# Reading a nanobody interface with Fumarase D, swap by swap

The target, Fumarase D from Erwiniaceae: MSTETDLPVSNEEEVCTIIGKAVVDLSVTGQPVNKATLAHKLLAMADQDNDEERILLYWIARKAINQPHRFAVATF

The starting nanobody: QLQLVESGGGLVQAGGSMRLSCAASRNIYRDEIGWHRQAPGKQRELVAKILASYPFYADSVKGRFTISRDNTKNTVYLQMNSLKVEDTAVYYCAAISFADFGEYWGQGTQVTVSS

The predicted pose of the binder on its target:
């Protein structure tokens, strides 16, 4: 079984979940939602996540926010 | 701020090996770190980069160069084997910081491959 060939679908859903959680956390705390605040929130979430395998997901999330055209072509 | 300092460059005969080191001023666990090179009269080009445990290599160095990271020493290495004269260049360590997506560059180290 190859988990590497399944990563794009699983990564996309988890990346969207990570971004969605960041947006919700900012909104609940009354902070603005923009590239800078999202980047800061993603860093805080990554710092609290002890799972090394998820580092790539936080990078993909950050790239999606900063370079959305590249994310739309599904290149990670 | 992130500071990067390269070391390990010098003169080596073709077919030889050399290891470059890039020491970072802080933990680089979450950052994308890589090596670029610029030969005289040419544009700077990506050689290799690493994000977490995922390396990427330029076609011209695949199978000869290996990038690795030691997070306990905040250091990234480039092991260069089977060196060719065309590998002669100034090699730069570069990072994209997860925290601010800023680009950070070292001052470079000269690698000279003699025939």
């Amino acid at each position: 079984m190859s988990t590497e060939t399944d990563l794009p679908v699983s990564n996309e859903e988890e990346v969207c979940t990570i971004i969605g959680k960041a947006v919700v956390d900012l909104s609940v705390t009354g902070q603005p939602v923009n590239k800078a605040t999202l980047a800061h929130k993603l860093l805080a979430m990554a710092d609290q996540d002890n799972d090394e395998e998820r580092i790539l997901l936080y990078w993909i999330a950050r790239k999606a926010i900063n370079q959305p055209h590249r994310f739309a072509v599904a290149t990670f | 701020q992130l500071q990067l300092v390269e070391s390990g460059g010098g003169l080596v005969q073709a077919g030889g090996s050399m290891r470059l080191s890039c020491a970072a001023s802080r933990n680089i666990y979450r950052d994308e770190i890589g090596w670029h090179r610029q030969a005289p009269g040419k544009q700077r080009e990506l050689v290799a980069k690493i994000l977490a445990s995922y390396p990427f290599y330029a076609d011209s160095v695949k199978g000869r160069f290996t990038i690795s990271r030691d997070n306990t020493k905040n250091t990234v290495y480039l092991q260069m084997n089977s060196l060719k004269v065309e590998d002669t260049a100034v090699y730069y360590c570069a990072a994209i910081s997860f925290a601010d997506f800023g680009e950070y560059w070292g001052q470079g180290t000269q690698v000279t491959v003699s025939s």

The site is mostly helical. Target W59 lies among the nonpolar L42, L43, I55, L56 and Y58, flanked by acidic D47 and E52 and basic R62 and K63. The binder reaches it with all three binding loops, CDR1 to CDR3. Numbering is sequential along each chain, without an antibody scheme.

Every structure and effect described here comes from computation rather than measurement. Each variant is compared with its parent, the best design up to that point, and swaps always refer to the binder.

## L51V

If we swap in L51V, does the binder hold the target any differently?

Prediction: Not really; it holds about as before.

In CDR2, L51 rests against target W59. The shorter valine keeps that contact and adds target L56, but binder R30 loses its backbone hydrogen bond to W59. Gains and losses may cancel, and the parent keeps leucine.

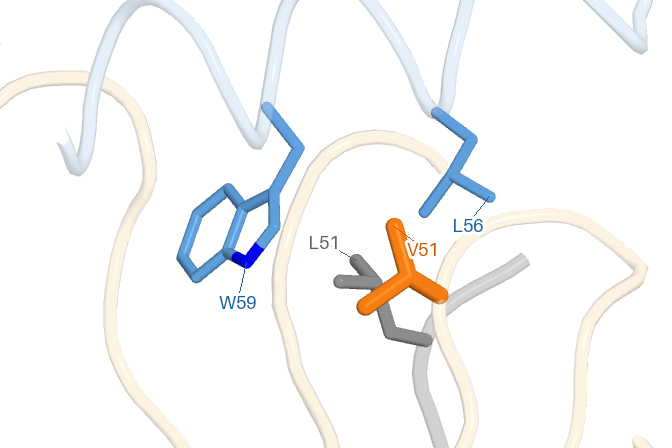
L51V beside target L56 and W59, with the old side chain gray, the new one orange and target residues blue. Here and below, any dashes link polar atoms that lie close in one sampled model; only those that persist from model to model count as bonds in the text.

## R30T

Would R30T hurt the binder's grip?

Prediction: No, it would improve it.

In CDR1, R30 forms a salt bridge with target D47 and a hydrogen bond to the backbone of target A46. Threonine gives up both but still touches these residues, while binder N71 gains a hydrogen bond to target E52. A compact side chain may fit more easily here. R30T is carried forward.

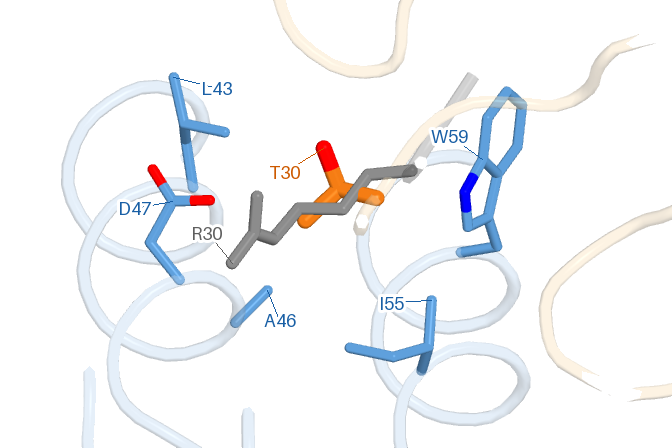
R30T near target A46, D47 and W59.

## Y29L+F98R

Does Y29L+F98R make this a weaker binder?

Prediction: Yes, far weaker.

In the parent, CDR1's Y29 lies against target E52 and I55, and CDR3's F98 nestles among target L42, L43, Y58, W59 and R62. The variant cannot be placed reliably. Putting a charge in that largely nonpolar pocket is a plausible cause, though either swap could contribute.

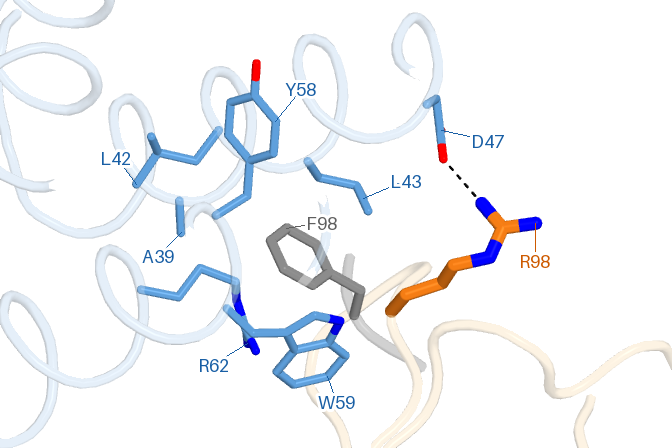
F98R among target L42, L43, Y58, W59 and R62.

## E32R+I96L

With E32R+I96L swapped in, does the hold change?

Prediction: Yes, the binder loses much of its hold.

E32 in CDR1 and I96 in CDR3 both touch target W59. Reversing one's charge and shifting the other's branch point may disturb the fit around that ring, but no dependable pose emerges to show it.

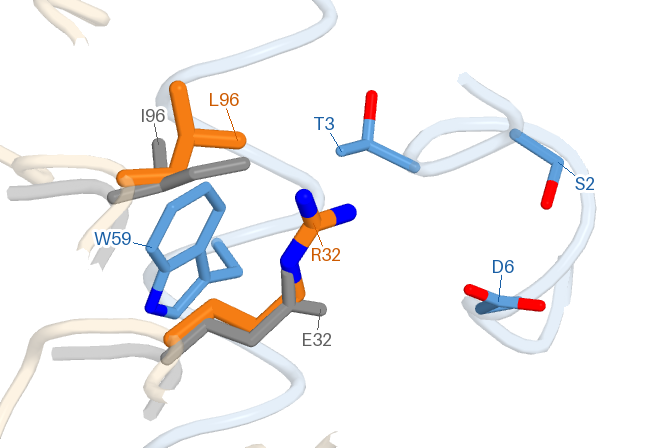
E32R+I96L with target S2, T3, D6 and W59.

## L51W

Would L51W hurt the grip on the target?

Prediction: Yes, it would weaken binding greatly.

The leucine beside target W59 becomes a bulky double ring, and the binder's placement turns uncertain. There is probably too little room for it.

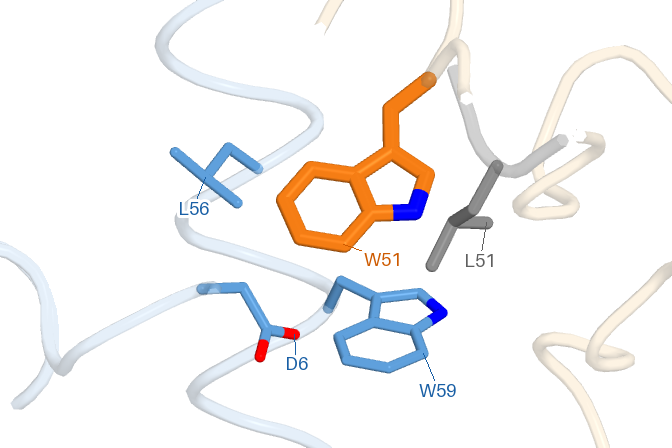
L51W with target D6, L56 and W59.

## T30H

Does T30H make the binder weaker?

Prediction: Yes, much weaker.

Binder T30 sits against target A46 and D47 while its backbone bonds to target W59. With histidine, no convincing complex forms in the model. Its rigid ring may not fit where threonine does.

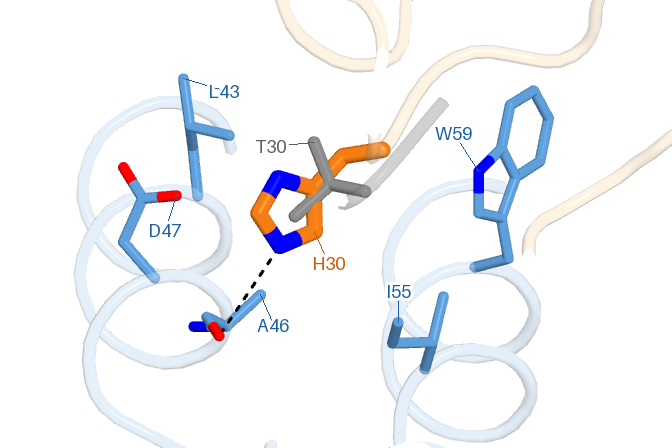
T30H near target A46, D47 and W59.

## Y29R+F98E

If we swap in Y29R+F98E, does the binder hold on differently?

Prediction: Yes, its hold drops sharply.

Arginine replaces the tyrosine near target E52, and glutamate replaces the ring beside target L42, L43 and Y58. Burying a carboxylate is generally costly, but this variant has no trustworthy pose and cannot by itself separate the swaps.

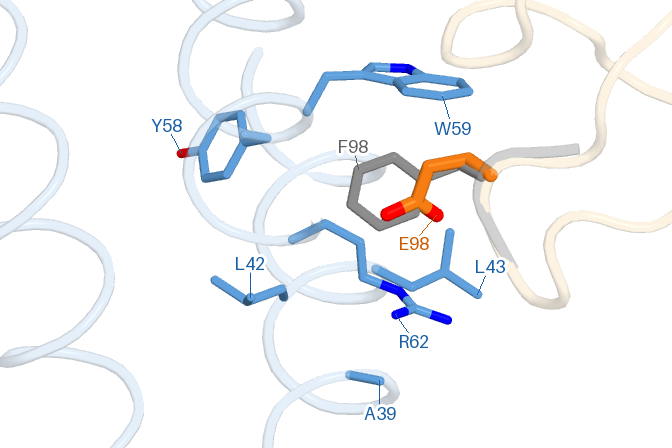
F98E laid onto the parent's pose, among target L42, L43, Y58, W59 and R62.

## F98Q

Would F98Q loosen the binder's grip?

Prediction: Yes, severely.

Glutamine is uncharged but polar, and lacks the flat face that F98 offers the pocket beside target W59. This swap alone leaves the binder without a reliable placement, suggesting that the pocket needs nonpolar bulk.

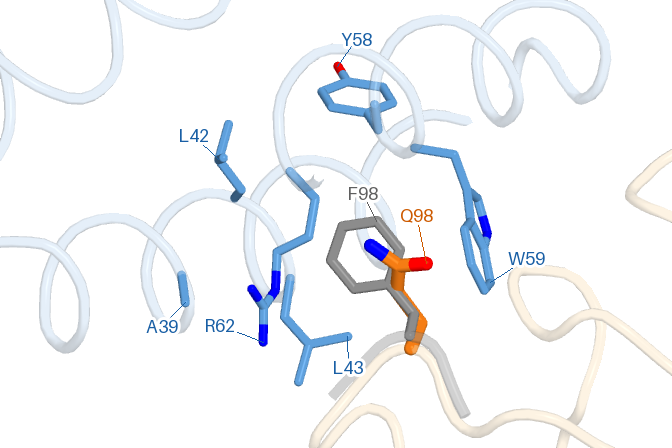
F98Q laid onto the parent's pose, among target L42, L43, Y58, W59 and R62.

## L51I

Does L51I make this a weaker binder?

Prediction: Yes, weaker.

Isoleucine matches leucine's size, so shape presumably matters next to target W59. Branching near the backbone cannot be the whole reason, since valine shares it and is tolerated. The pose is too uncertain to explain the difference.

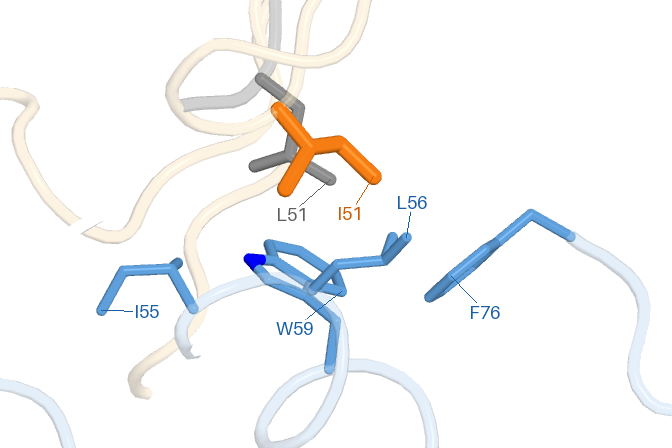
L51I near target I55, L56 and W59.

## A99E+F101D

Does swapping in A99E+F101D alter the hold?

Prediction: Yes, much of it is lost.

In CDR3, the backbone of A99 bonds to target R62, and F101 lies against target W59, R62 and K63. Acids might seem to suit this basic patch, yet no credible pose results. Charge may be a poor substitute for the ring's packing, though A99E could also be responsible.

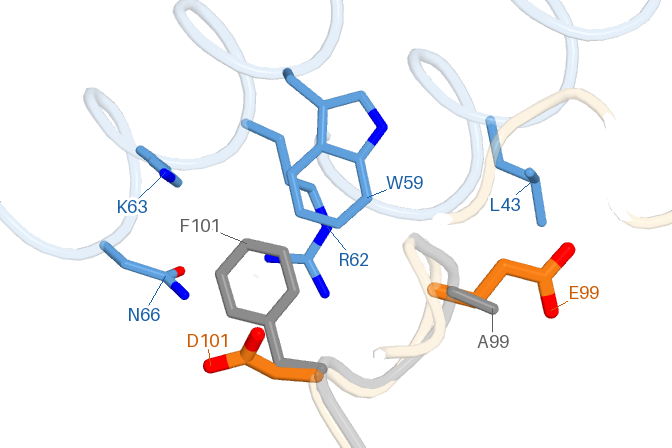
A99E+F101D laid onto the parent's pose, near target W59, R62, K63 and N66.

## Y29R

Would Y29R alone hurt the grip?

Prediction: No, it would strengthen it.

Binder Y29 donates a hydrogen bond to the backbone of target D49. Arginine keeps it, adds bonds to the backbones of target A46 and D47, and forms a salt bridge with target E52. Its positive, donor-rich tip appears well matched to this acidic helix end and loop. This also points to F98E as the liability in Y29R+F98E. Y29R joins R30T in the parent.

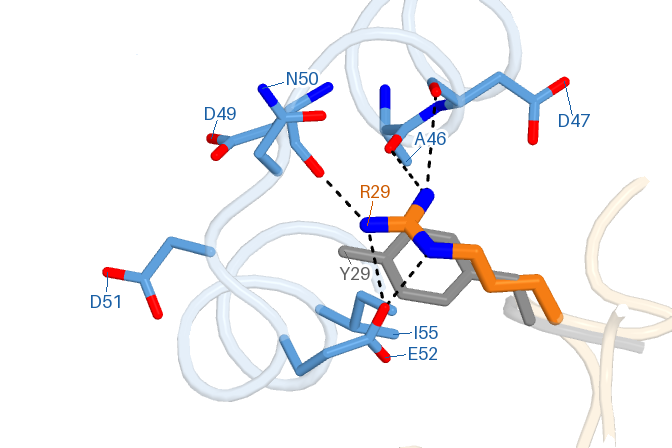
Y29R with target A46, D47, D49, E52 and I55.

## T30I+A99Y

Does T30I+A99Y weaken the binder?

Prediction: Yes, by a large margin.

Binder T30 touches target L43 and A46, whereas isoleucine leaves them for target I55. The new Y99 meets L43 instead, and both positions keep their backbone hydrogen bonds. Extra bulk may unsettle the loops, but neither swap is tested alone.

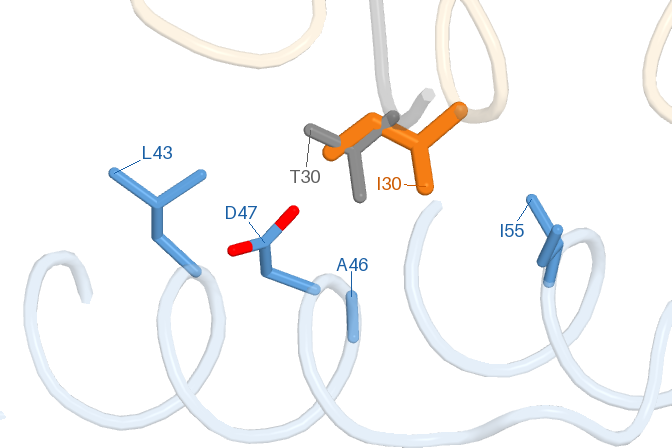
T30I near target L43, A46, D47 and I55.

## R29Q

If we swap in R29Q, is the hold any different?

Prediction: Yes, it is far weaker.

Glutamine can donate hydrogen bonds, but is shorter than arginine and cannot form the salt bridge with target E52. No reliable pose remains, which suggests that reach, charge or both matter here.

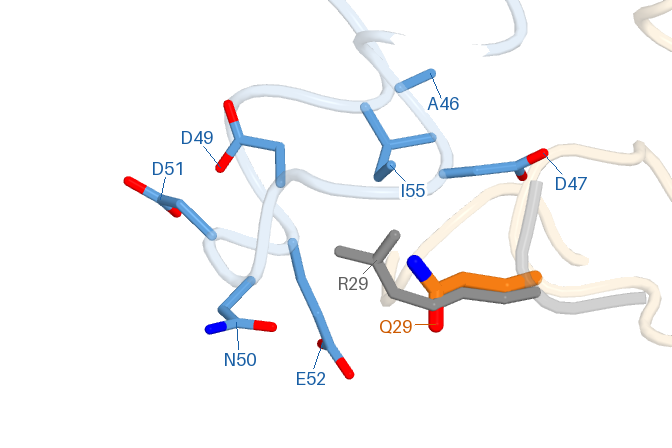
R29Q with target A46, D47, D49 and E52.

## Y54T+F101D

Would Y54T+F101D hurt the binder's grip?

Prediction: Yes, it would weaken it greatly.

In CDR2, Y54 leans on target E53 and L56, while threonine makes no lasting contact. Binder D101 gains salt bridges with target R62 and K63 and a hydrogen bond to target N66, but the ring's packing on target W59 is gone. The new polar contacts apparently cannot repay the loss of both aromatic side chains.

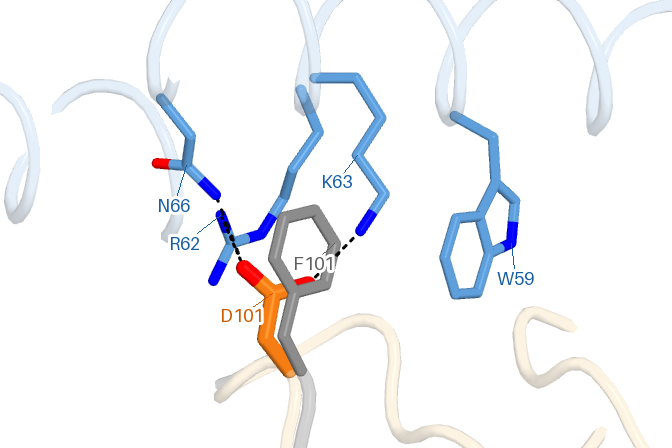
F101D with target W59, R62, K63 and N66.

## L51V+A52G

Does L51V+A52G make this a weaker binder?

Prediction: No, a stronger one.

Valine again touches target L56 as well as W59. Glycine gives up most of alanine's contact with target I55, but neighboring binder S53 now meets target E52 and bonds to it backbone to backbone. Binder R29 loses its contacts with target D47 and I55.

Glycine's small size and flexibility may let CDR2 settle closer. L51V alone makes little difference in the starting design, so the gain probably involves A52G, though that swap is never isolated. Both are carried forward.

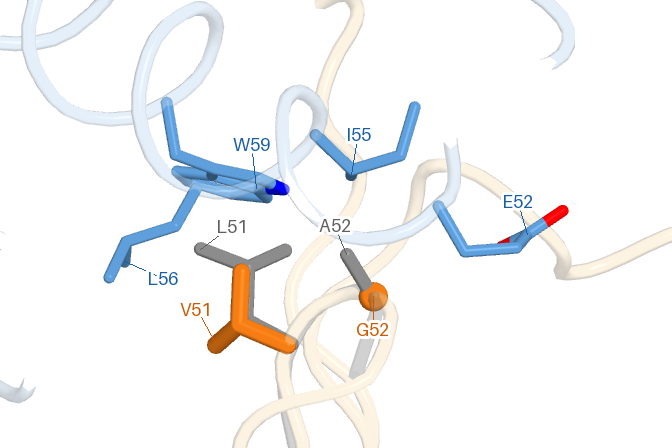
L51V+A52G, with the old binder laid onto the new pose, near target E52, I55, L56 and W59.

## T30N

With T30N swapped in, does the binder hold differently?

Prediction: Yes, it holds less well.

Asparagine gains a hydrogen bond to target D47 but drops threonine's packing against target L43 and A46. Binder S53 also loses touch with target E52. A snug fit seems worth more here than an added polar bond.

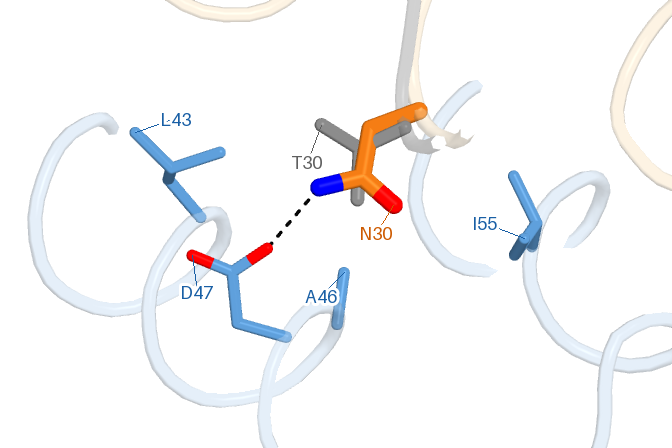
T30N near target L43, A46, D47 and I55.

## D31K+F98L

Would D31K+F98L hurt the grip?

Prediction: Yes, it would weaken binding.

CDR1 position 31 only grazes target W59 with either side chain. Leucine at 98 keeps most of the pocket contacts but misses target L42, and binder A99 loses its backbone bond to target R62. An underfilled pocket is a reasonable explanation, although the charge reversal may contribute.

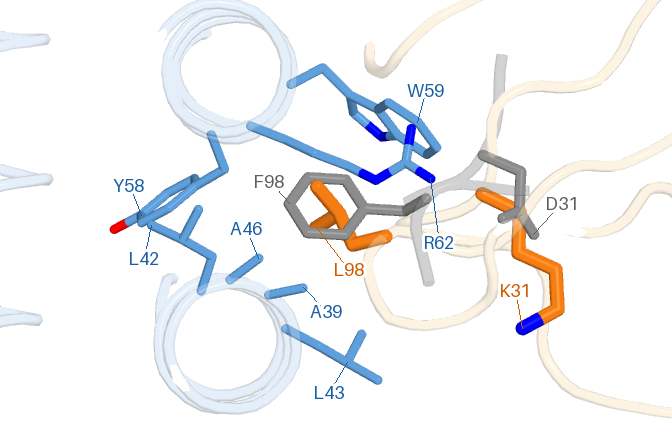
D31K+F98L with target L42, L43, Y58, W59 and R62.

## What this target wants from a binder

The best design overall carries Y29R+R30T+L51V+A52G: QLQLVESGGGLVQAGGSMRLSCAASRNIRTDEIGWHRQAPGKQRELVAKIVGSYPFYADSVKGRFTISRDNTKNTVYLQMNSLKVEDTAVYYCAAISFADFGEYWGQGTQVTVSS

It is predicted to bind far better than the starting nanobody, with moderate confidence in the modelled interface.

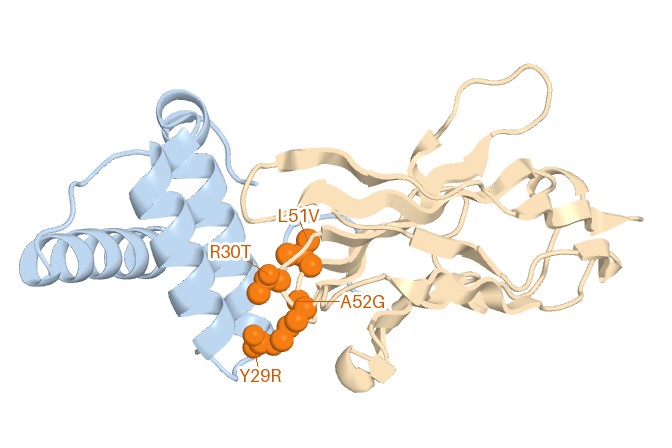
The final complex, with the target pale blue, the binder pale orange and the side chains that differ from the start as orange spheres.

The predictions favor surrounding target W59 with binder E32, V51, I96, F98 and F101. Position 98 does best with a nonpolar ring that reaches target L42. Aromatics at 54 and 101 also look worth keeping, though that evidence comes from paired swaps.

At the acidic edge, they favor a long, positive hydrogen-bond donor at binder position 29 and compact threonine at 30. In CDR2, they favor valine at 51 with glycine at 52, where the neighboring backbone can meet target E52.

They argue against polar or charged residues at 98, tryptophan or isoleucine at 51, histidine or asparagine at 30, and glutamine at 29. Variants that trade aromatic packing for acids facing target R62 and K63 also fare poorly, even when the salt bridges form.